Researcher: The target is the flagellar protein FlgN from Desulfobacter: MILPRVKADVETDSVAVLERKMVRIRALHKQLSHILETEYVSGMAYDSKSLKKLILRKRNCVNRFEHLVRAMGEQLGMMTGREMSSTMSRSLVDRVKMIQGLTPKQEEVLFGLANDLEQRHRELMKAASRNGLLFKSVLGRLSVTSKYVNHRNMGRTP

The starting minibinder is: MDELEKLDKKDAEKLAKEQNVDPEKMYKIYVGTEEEDVEVIKEVVEEDEDLDEEQKKLQYLQLKILLLQSSYKRAYRNDEYLKKVFNKL

Predicted structure:
């Protein structure tokens, strides 16, 4: 006598694990967005002291973000039966849609989180690009000033 | 992220050599621990007995500009790393 396998506590545990990772990534998105905004303001103000502090905070946050996003991708691979490399071109929402056996409530939660993460991620990348343009511009200006000062220093007679 | 720290170290060592400055003092102000920079820069400039007063003023200004550049260069590297590694979620 063989009973059908209940879709199960194992799948439910996996969904909870994925949900927790997605929530933690969202928290890191919020931290990174704040760091990038403060960095832009400090960069506009030539505030080197603030920039140095933000550099360290950002590196720590990016490192944690990198590990957690990778762990999420591995979790999705296990839950979809697909290798992470084969689905990396797909959106997070599409990867979550590949999970079989989700209840309607689980779908609502995970799709909502996936959409939220994708939106936050796009805004994060836009902020990073904006800051990069500022930094390149300031570096160009400082390079001109540095050459001028160096030229004056070299122009003196002993 | 270890890559970025290695680049910081390499750039600080290069700057220390180019400016004829104590490598430990240069690294301290280059990577920025905090409070600092004005007093350490003054100390570095005053320790160079080969400089007259006008040269000290120019050296002070040059070091301030280079260290400001370093902050922007490091910040730029951080953002490029973020974009490169995580262009998609």
């Amino acid at each position: 006598m063989i009973l059908p396998r209940v879709k199960a506590d194992v799948e439910t545990d996996s969904v909870a694990v994925l949900e927790r990772k997605m929530v933690r990534i969202r928290a890191l998105h919020k931290q990174l967005s704040h760091i990038l905004e403060t960095e832009y303001v400090s960069g506009m103000a030539y505030d080197s002291k603030s920039l140095k502090k933000l550099i360290l905070r950002k590196r720590n946050c990016v490192n944690r973000f990198e590990h957690l996003v990778r762990a999420m991708g591995e979790q999705l691979g296990m839950m979809t039966g697909r290798e992470m490399s084969s689905t990396m071109s797909r959106s997070l929402v599409d990867r979550v849609k590949m999970i079989q056996g989700l209840t309607p409530k689980q779908e609502e939660v995970l799709f909502g989180l996936a959409n939220d993460l994708e939106q936050r991620h796009r805004e994060l990348m836009k902020a990073a690009s904006r800051n990069g343009l500022l930094f390149k511009s300031v570096l160009g200006r400082l390079s001109v000033t540095s050459k001028y000062v160096n030229h004056r220093n070299m122009g003196r007679t002993p | 992220m270890d890559e970025l720290e290695k680049l910081d170290k390499k750039d600080a060592e290069k700057l220390a050599k180019e400016q004829n400055v104590d490598p430990e003092k240069m690294y301290k102000i280059y990577v920025g621990t905090e409070e600092e920079d004005v007093e350490v820069i003054k100390e570095v400039v005053e320790e160079d007995e080969d400089l007259d007063e006008e040269q000290k003023k120019l050296q002070y200004l040059q070091l301030k500009i280079l260290l400001l550049q370093s902050s922007y260069k490091r910040a730029y590297r951080n953002d490029e790393y973020l974009k490169k590694v995580f262009n998609k979620l």

Modeller: Every structure and binding outcome here is a computational prediction, not a measurement.

Researcher: Rate the binder edit F86W: helps, hurts, or neutral?

Modeller: Neutral, as predicted. F86, on the binder's fourth helix, sits against target F65, E66, V69 and H121. The larger tryptophan reaches target H29 and L92 but gives up E66 and a backbone hydrogen bond to H121, so the changes may cancel. The starting design remains the current lead.

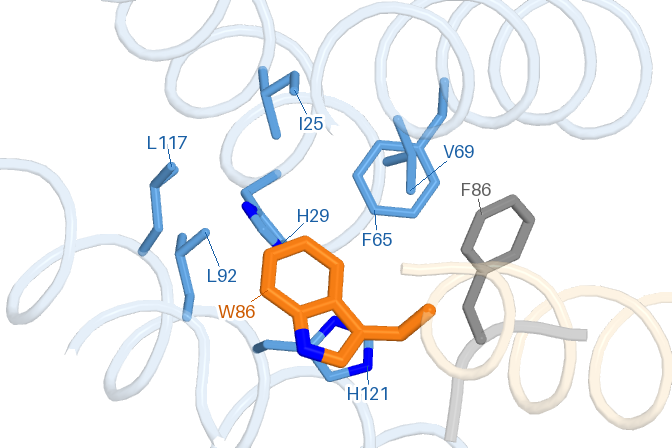
F86W beside target H29, F65, V69, L92 and H121, with the old side chain gray, the new one orange and target residues blue. Here and below, any dashes link polar atoms that lie close in one sampled model; a bond that most other predictions lack is treated as absent in the text.

Researcher: Give me a call on D37V/N78Q/F86W: keep, cut, or indifferent?

Modeller: Keep; predicted binding improves. V37, on helix 3, loses aspartate's salt bridge to target K52. Q78, on helix 4, retains a hydrogen bond to the backbone of target I55 and now also rests against that residue, while leaving target R59. W86 makes the same contacts as when it is neutral alone. The gain cannot be assigned to one edit, and all three enter the current lead.

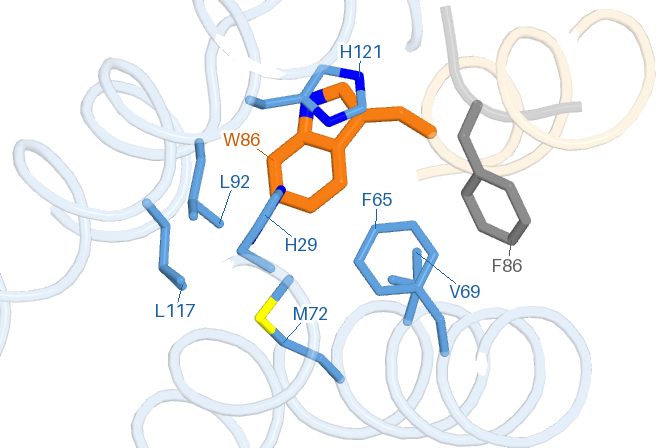
F86W in the combined candidate, among target H29, F65, V69, M72, L92 and H121.

Researcher: Would one anticipate Q69M to bind less well than the current lead?

Modeller: No; one would anticipate better binding. Q69, on helix 4, lies against target L139 and L142. Methionine keeps both and adds target S143. A flexible, nonpolar side chain probably suits those leucines better than a polar amide does. M69 is carried forward.

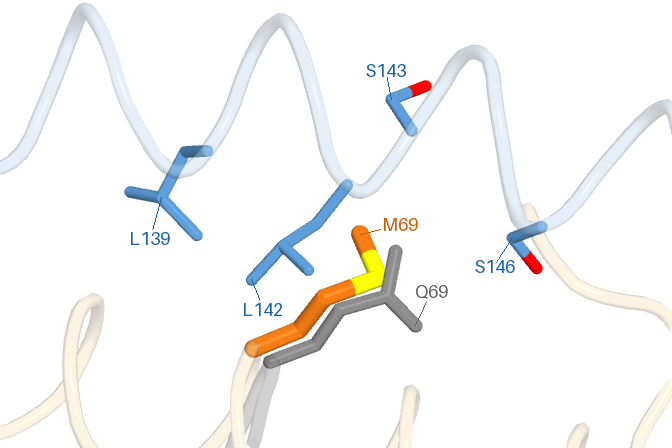
Q69M beside target L139, L142 and S143.

Researcher: Would L4V tighten or loosen the grip on the target?

Modeller: Loosen it, by the prediction. L4, on the binder's first helix, meets target R59 and V62, whereas valine has no lasting contact. Valine is shorter and less comfortable in a helix, and either property could contribute. Nearby, binder D2 loses its links to target R59 and N63. L4 stays.

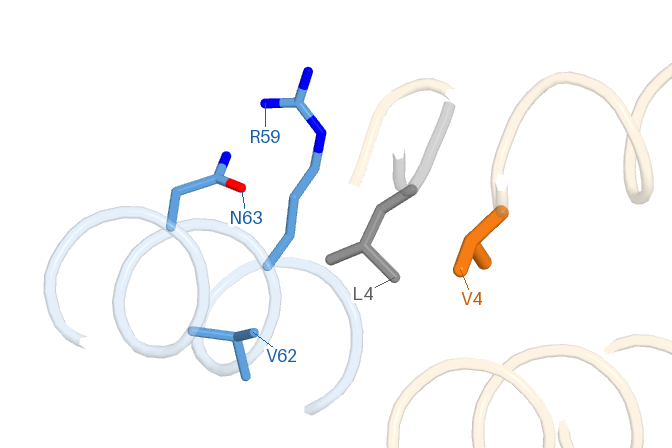
L4V near target R59, V62 and N63.

Researcher: Does M69W enhance binding to the target?

Modeller: No, predicted binding is about the same. Tryptophan still covers target L139 and L142, and it hydrogen-bonds to target S143. Nonpolar contact with the leucines may be what counts, and methionine already supplies it. The current lead keeps M69.

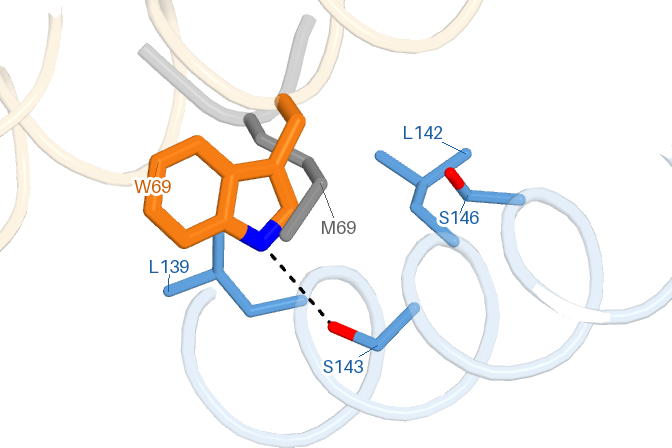
M69W beside target L139, L142 and S143.

Researcher: Compared with the current lead, does Q19M/Q59A/K83R have improved binding?

Modeller: No, predicted binding declines sharply. On helix 1, M19 loses glutamine's hydrogen bond to target S146 and only grazes target N150. On helix 4, A59 gives up a faint contact with target N153, while R83 stays against target M125 and adds a hydrogen bond to S129. Removing the amides near this polar stretch may be costly, but this candidate cannot separate the edits. None is kept.

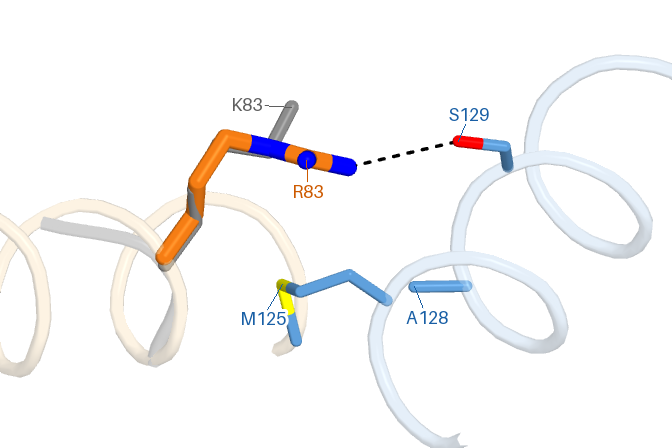
K83R beside target M125, A128 and S129.

Researcher: Rate D79L: helps, hurts, or neutral?

Modeller: Neutral in the prediction. D79, on helix 4, forms a salt bridge with target K58 but sits near the like charge of target E39. Leucine removes both attraction and repulsion, and nestles against target L36, A128, N131 and F135. That looks like an even trade, and D79 stays.

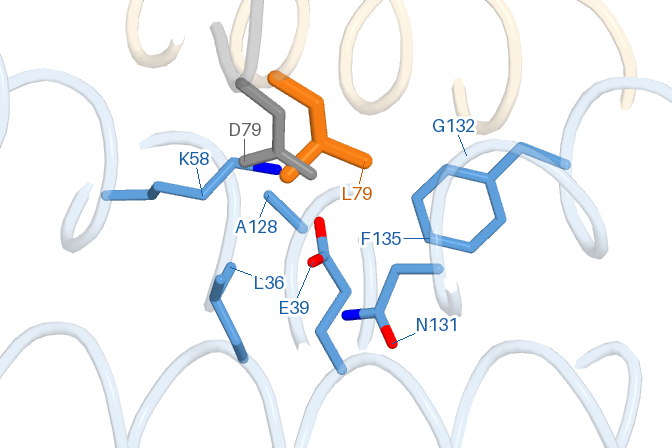
D79L among target L36, E39, K58, A128, N131 and F135.

Researcher: Your call on E34D: keep, cut, or indifferent?

Modeller: Cut; modelled binding worsens. The edit shortens an acidic side chain on helix 3 without changing its charge. Both versions touch target K49, so the local contacts don't explain the decline.

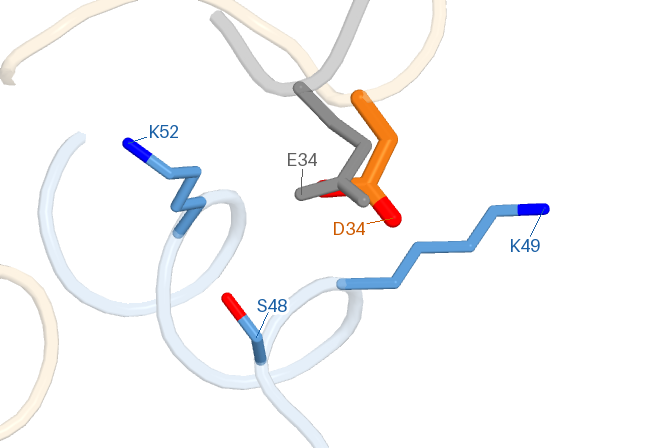
E34D near target S48, K49 and K52.

Researcher: Would one expect A75S to bind less well than the current lead?

Modeller: Yes, weaker binding is expected. A75, on helix 4, fits against target I55 and F135. Serine adds hydrogen bonds to target E39 and K58 but loses I55. Those bonds may not repay the cost of taking a hydroxyl out of water into a partly nonpolar site. A75 is retained.

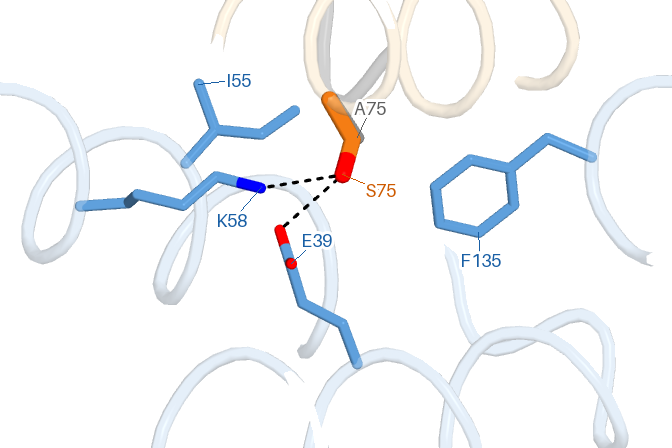
A75S among target E39, I55, K58 and F135.

Researcher: Would L4Y/Q55Y/L58W tighten or loosen the grip?

Modeller: Loosen it greatly, as modelled. Y4 loses leucine's contacts with target R59 and V62. Early in helix 4, Y55 newly reaches target N153, and W58 adds target V149 to leucine's partners, R152 and N153. Elsewhere, hydrogen bonds to target K52, N63 and S146 disappear. The bulky rings may shift how the binder sits, though no single edit can be blamed. All are dropped.

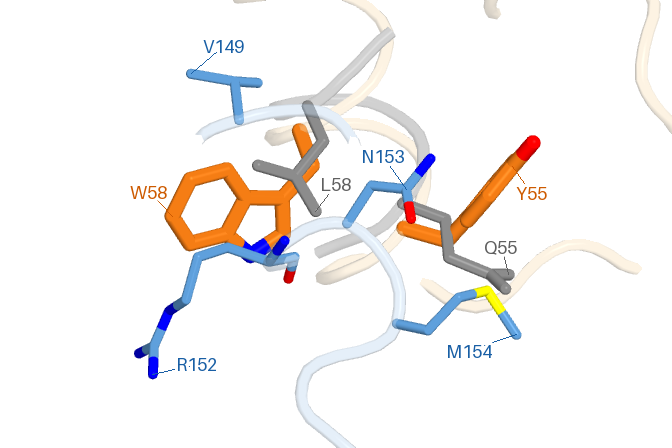
Q55Y/L58W beside target V149, R152, N153 and M154.

Researcher: Does D79N enhance binding?

Modeller: No, computed binding is essentially unaltered. Asparagine hydrogen-bonds to target E39 and K58 and still touches A128. As with leucine, relief from the repulsion with E39 may offset the lost salt bridge to K58. The current lead keeps D79.

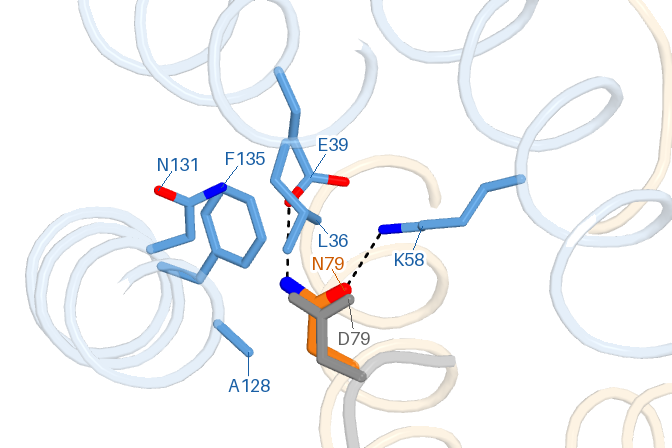
D79N beside target E39, K58 and A128.

Researcher: Against the current lead, does L4M have improved binding?

Modeller: No, predicted binding declines. Methionine fails to hold target R59 and V62, just as valine and tyrosine do, so a lack of length cannot be the whole explanation. Leucine's particular shape may help seat the binder's first helix. L4 stays.

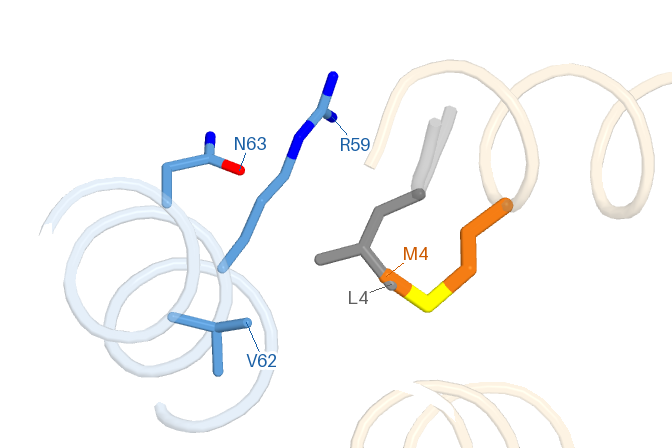
L4M near target R59, V62 and N63.

Researcher: Rate Q59A alone: helps, hurts, or neutral?

Modeller: It hurts predicted binding. Glutamine only brushes target N153, and alanine touches target M154 instead, which leaves the decline poorly explained. This edit may account for part of the larger drop with Q19M/Q59A/K83R. Q59 is retained.

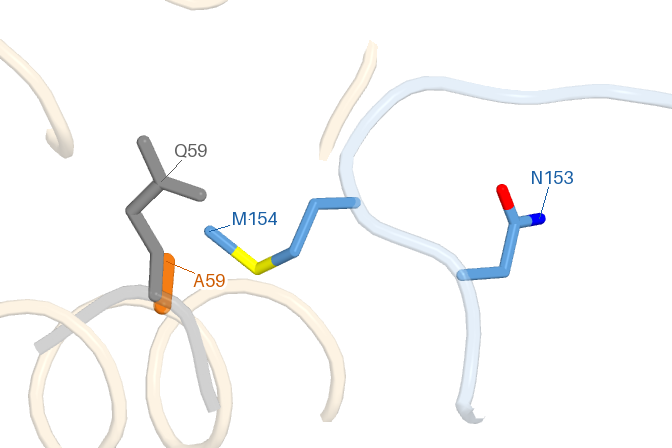
Q59A near target N153 and M154.

Researcher: Give me a call on L67S: keep, cut, or indifferent?

Modeller: Keep; computed binding improves. L67, on helix 4, leans on target S48. Serine instead hydrogen-bonds to target K52 through both side chain and backbone. Binder E34 and E35 also gain salt bridges to target K52 and K49, respectively. A small polar residue plausibly lets this charged network form. S67 joins the current lead.

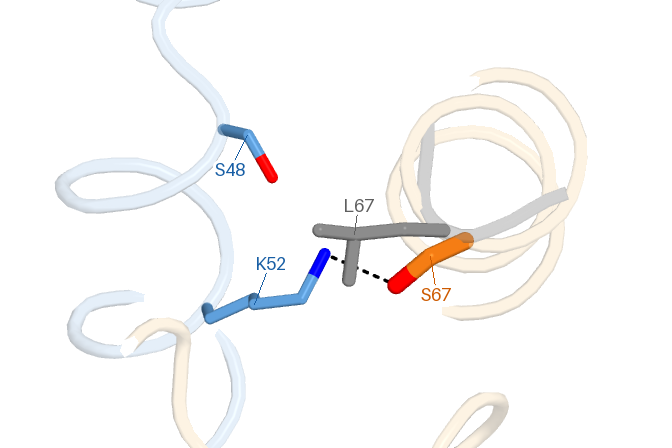
L67S beside target S48 and K52.

Researcher: Would one anticipate L58D/Q59M/S67W to bind less well than the current lead?

Modeller: Yes, weaker binding is predicted. D58 turns leucine's contact with target R152 into a salt bridge, but M59 loses the hydrogen bond that Q59 now makes to target N153. W67 lies against target S48 and K52 without serine's hydrogen bonds, and binder E34 loses its bonds to both. These polar losses may outweigh the gains, though the edits' shares are unknown. None is carried forward.

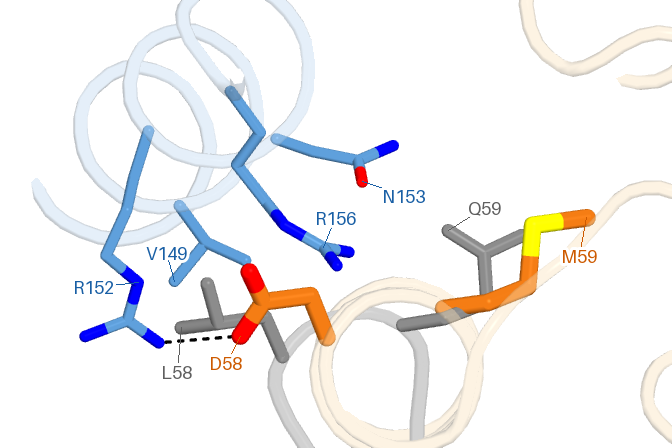
L58D/Q59M near target V149, R152, N153 and R156.

Researcher: Would L61K tighten or loosen the grip?

Modeller: Neither, according to the prediction. Leucine and lysine both touch target V149 from helix 4. Lysine's hydrocarbon stem can probably stand in for leucine while its charge stays in water. L61 remains.

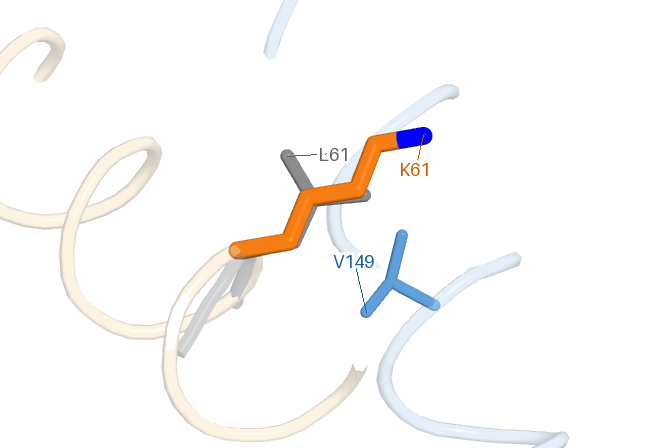
L61K beside target V149.

Researcher: Which candidate is best overall?

Modeller: The one carrying D37V/L67S/Q69M/N78Q/F86W, predicted to bind far better than the start, with a confidently modelled interface: MDELEKLDKKDAEKLAKEQNVDPEKMYKIYVGTEEEVVEVIKEVVEEDEDLDEEQKKLQYLQLKILSLMSSYKRAYRQDEYLKKVWNKL

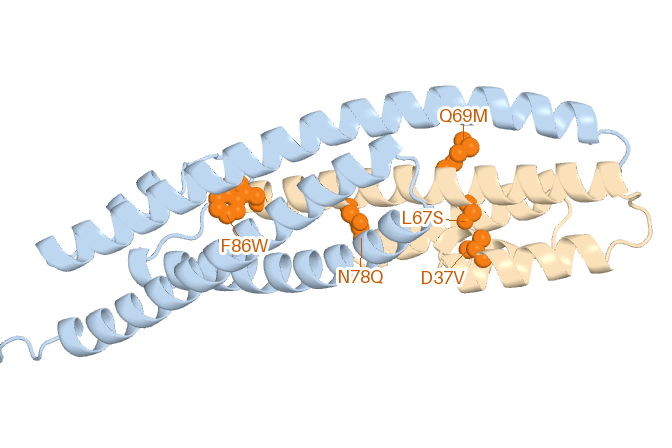
The whole final complex, with the target pale blue, the binder pale orange and side chains that differ from the start as orange spheres.

Researcher: What does this target want from a binder?

Modeller: The predictions favor an interface carried by binder helix 4, with a largely nonpolar middle. Binder position 69 suits methionine, or equally tryptophan, against target L139 and L142, and position 75 prefers alanine to serine beside target F135. Binder L68, Y72 and Y76 cover the same region, while L82, V85 and W86 gather around target F65. Of those six, only position 86 is varied, and phenylalanine and tryptophan fare alike there.

Around that core, the predictions favor polar partners: serine at binder 67 and glutamate at 34 for the target's K49 and K52 patch, and glutamine at binder 59 near target N153. Binder V37 and Q78 are supported only as part of a combination. Binder position 79 accepts aspartate, asparagine or leucine, and 61 accepts leucine or lysine.

They also favor leaving binder L4 alone, although it has no steady target contact in the final complex. The binder edits to avoid are shortening E34, trimming Q59 to alanine and adding a hydroxyl at 75, along with the combinations that put bulky rings at 4, 55 and 58 or replace Q59 and S67. An extra contact or hydrogen bond does not by itself mean better predicted binding.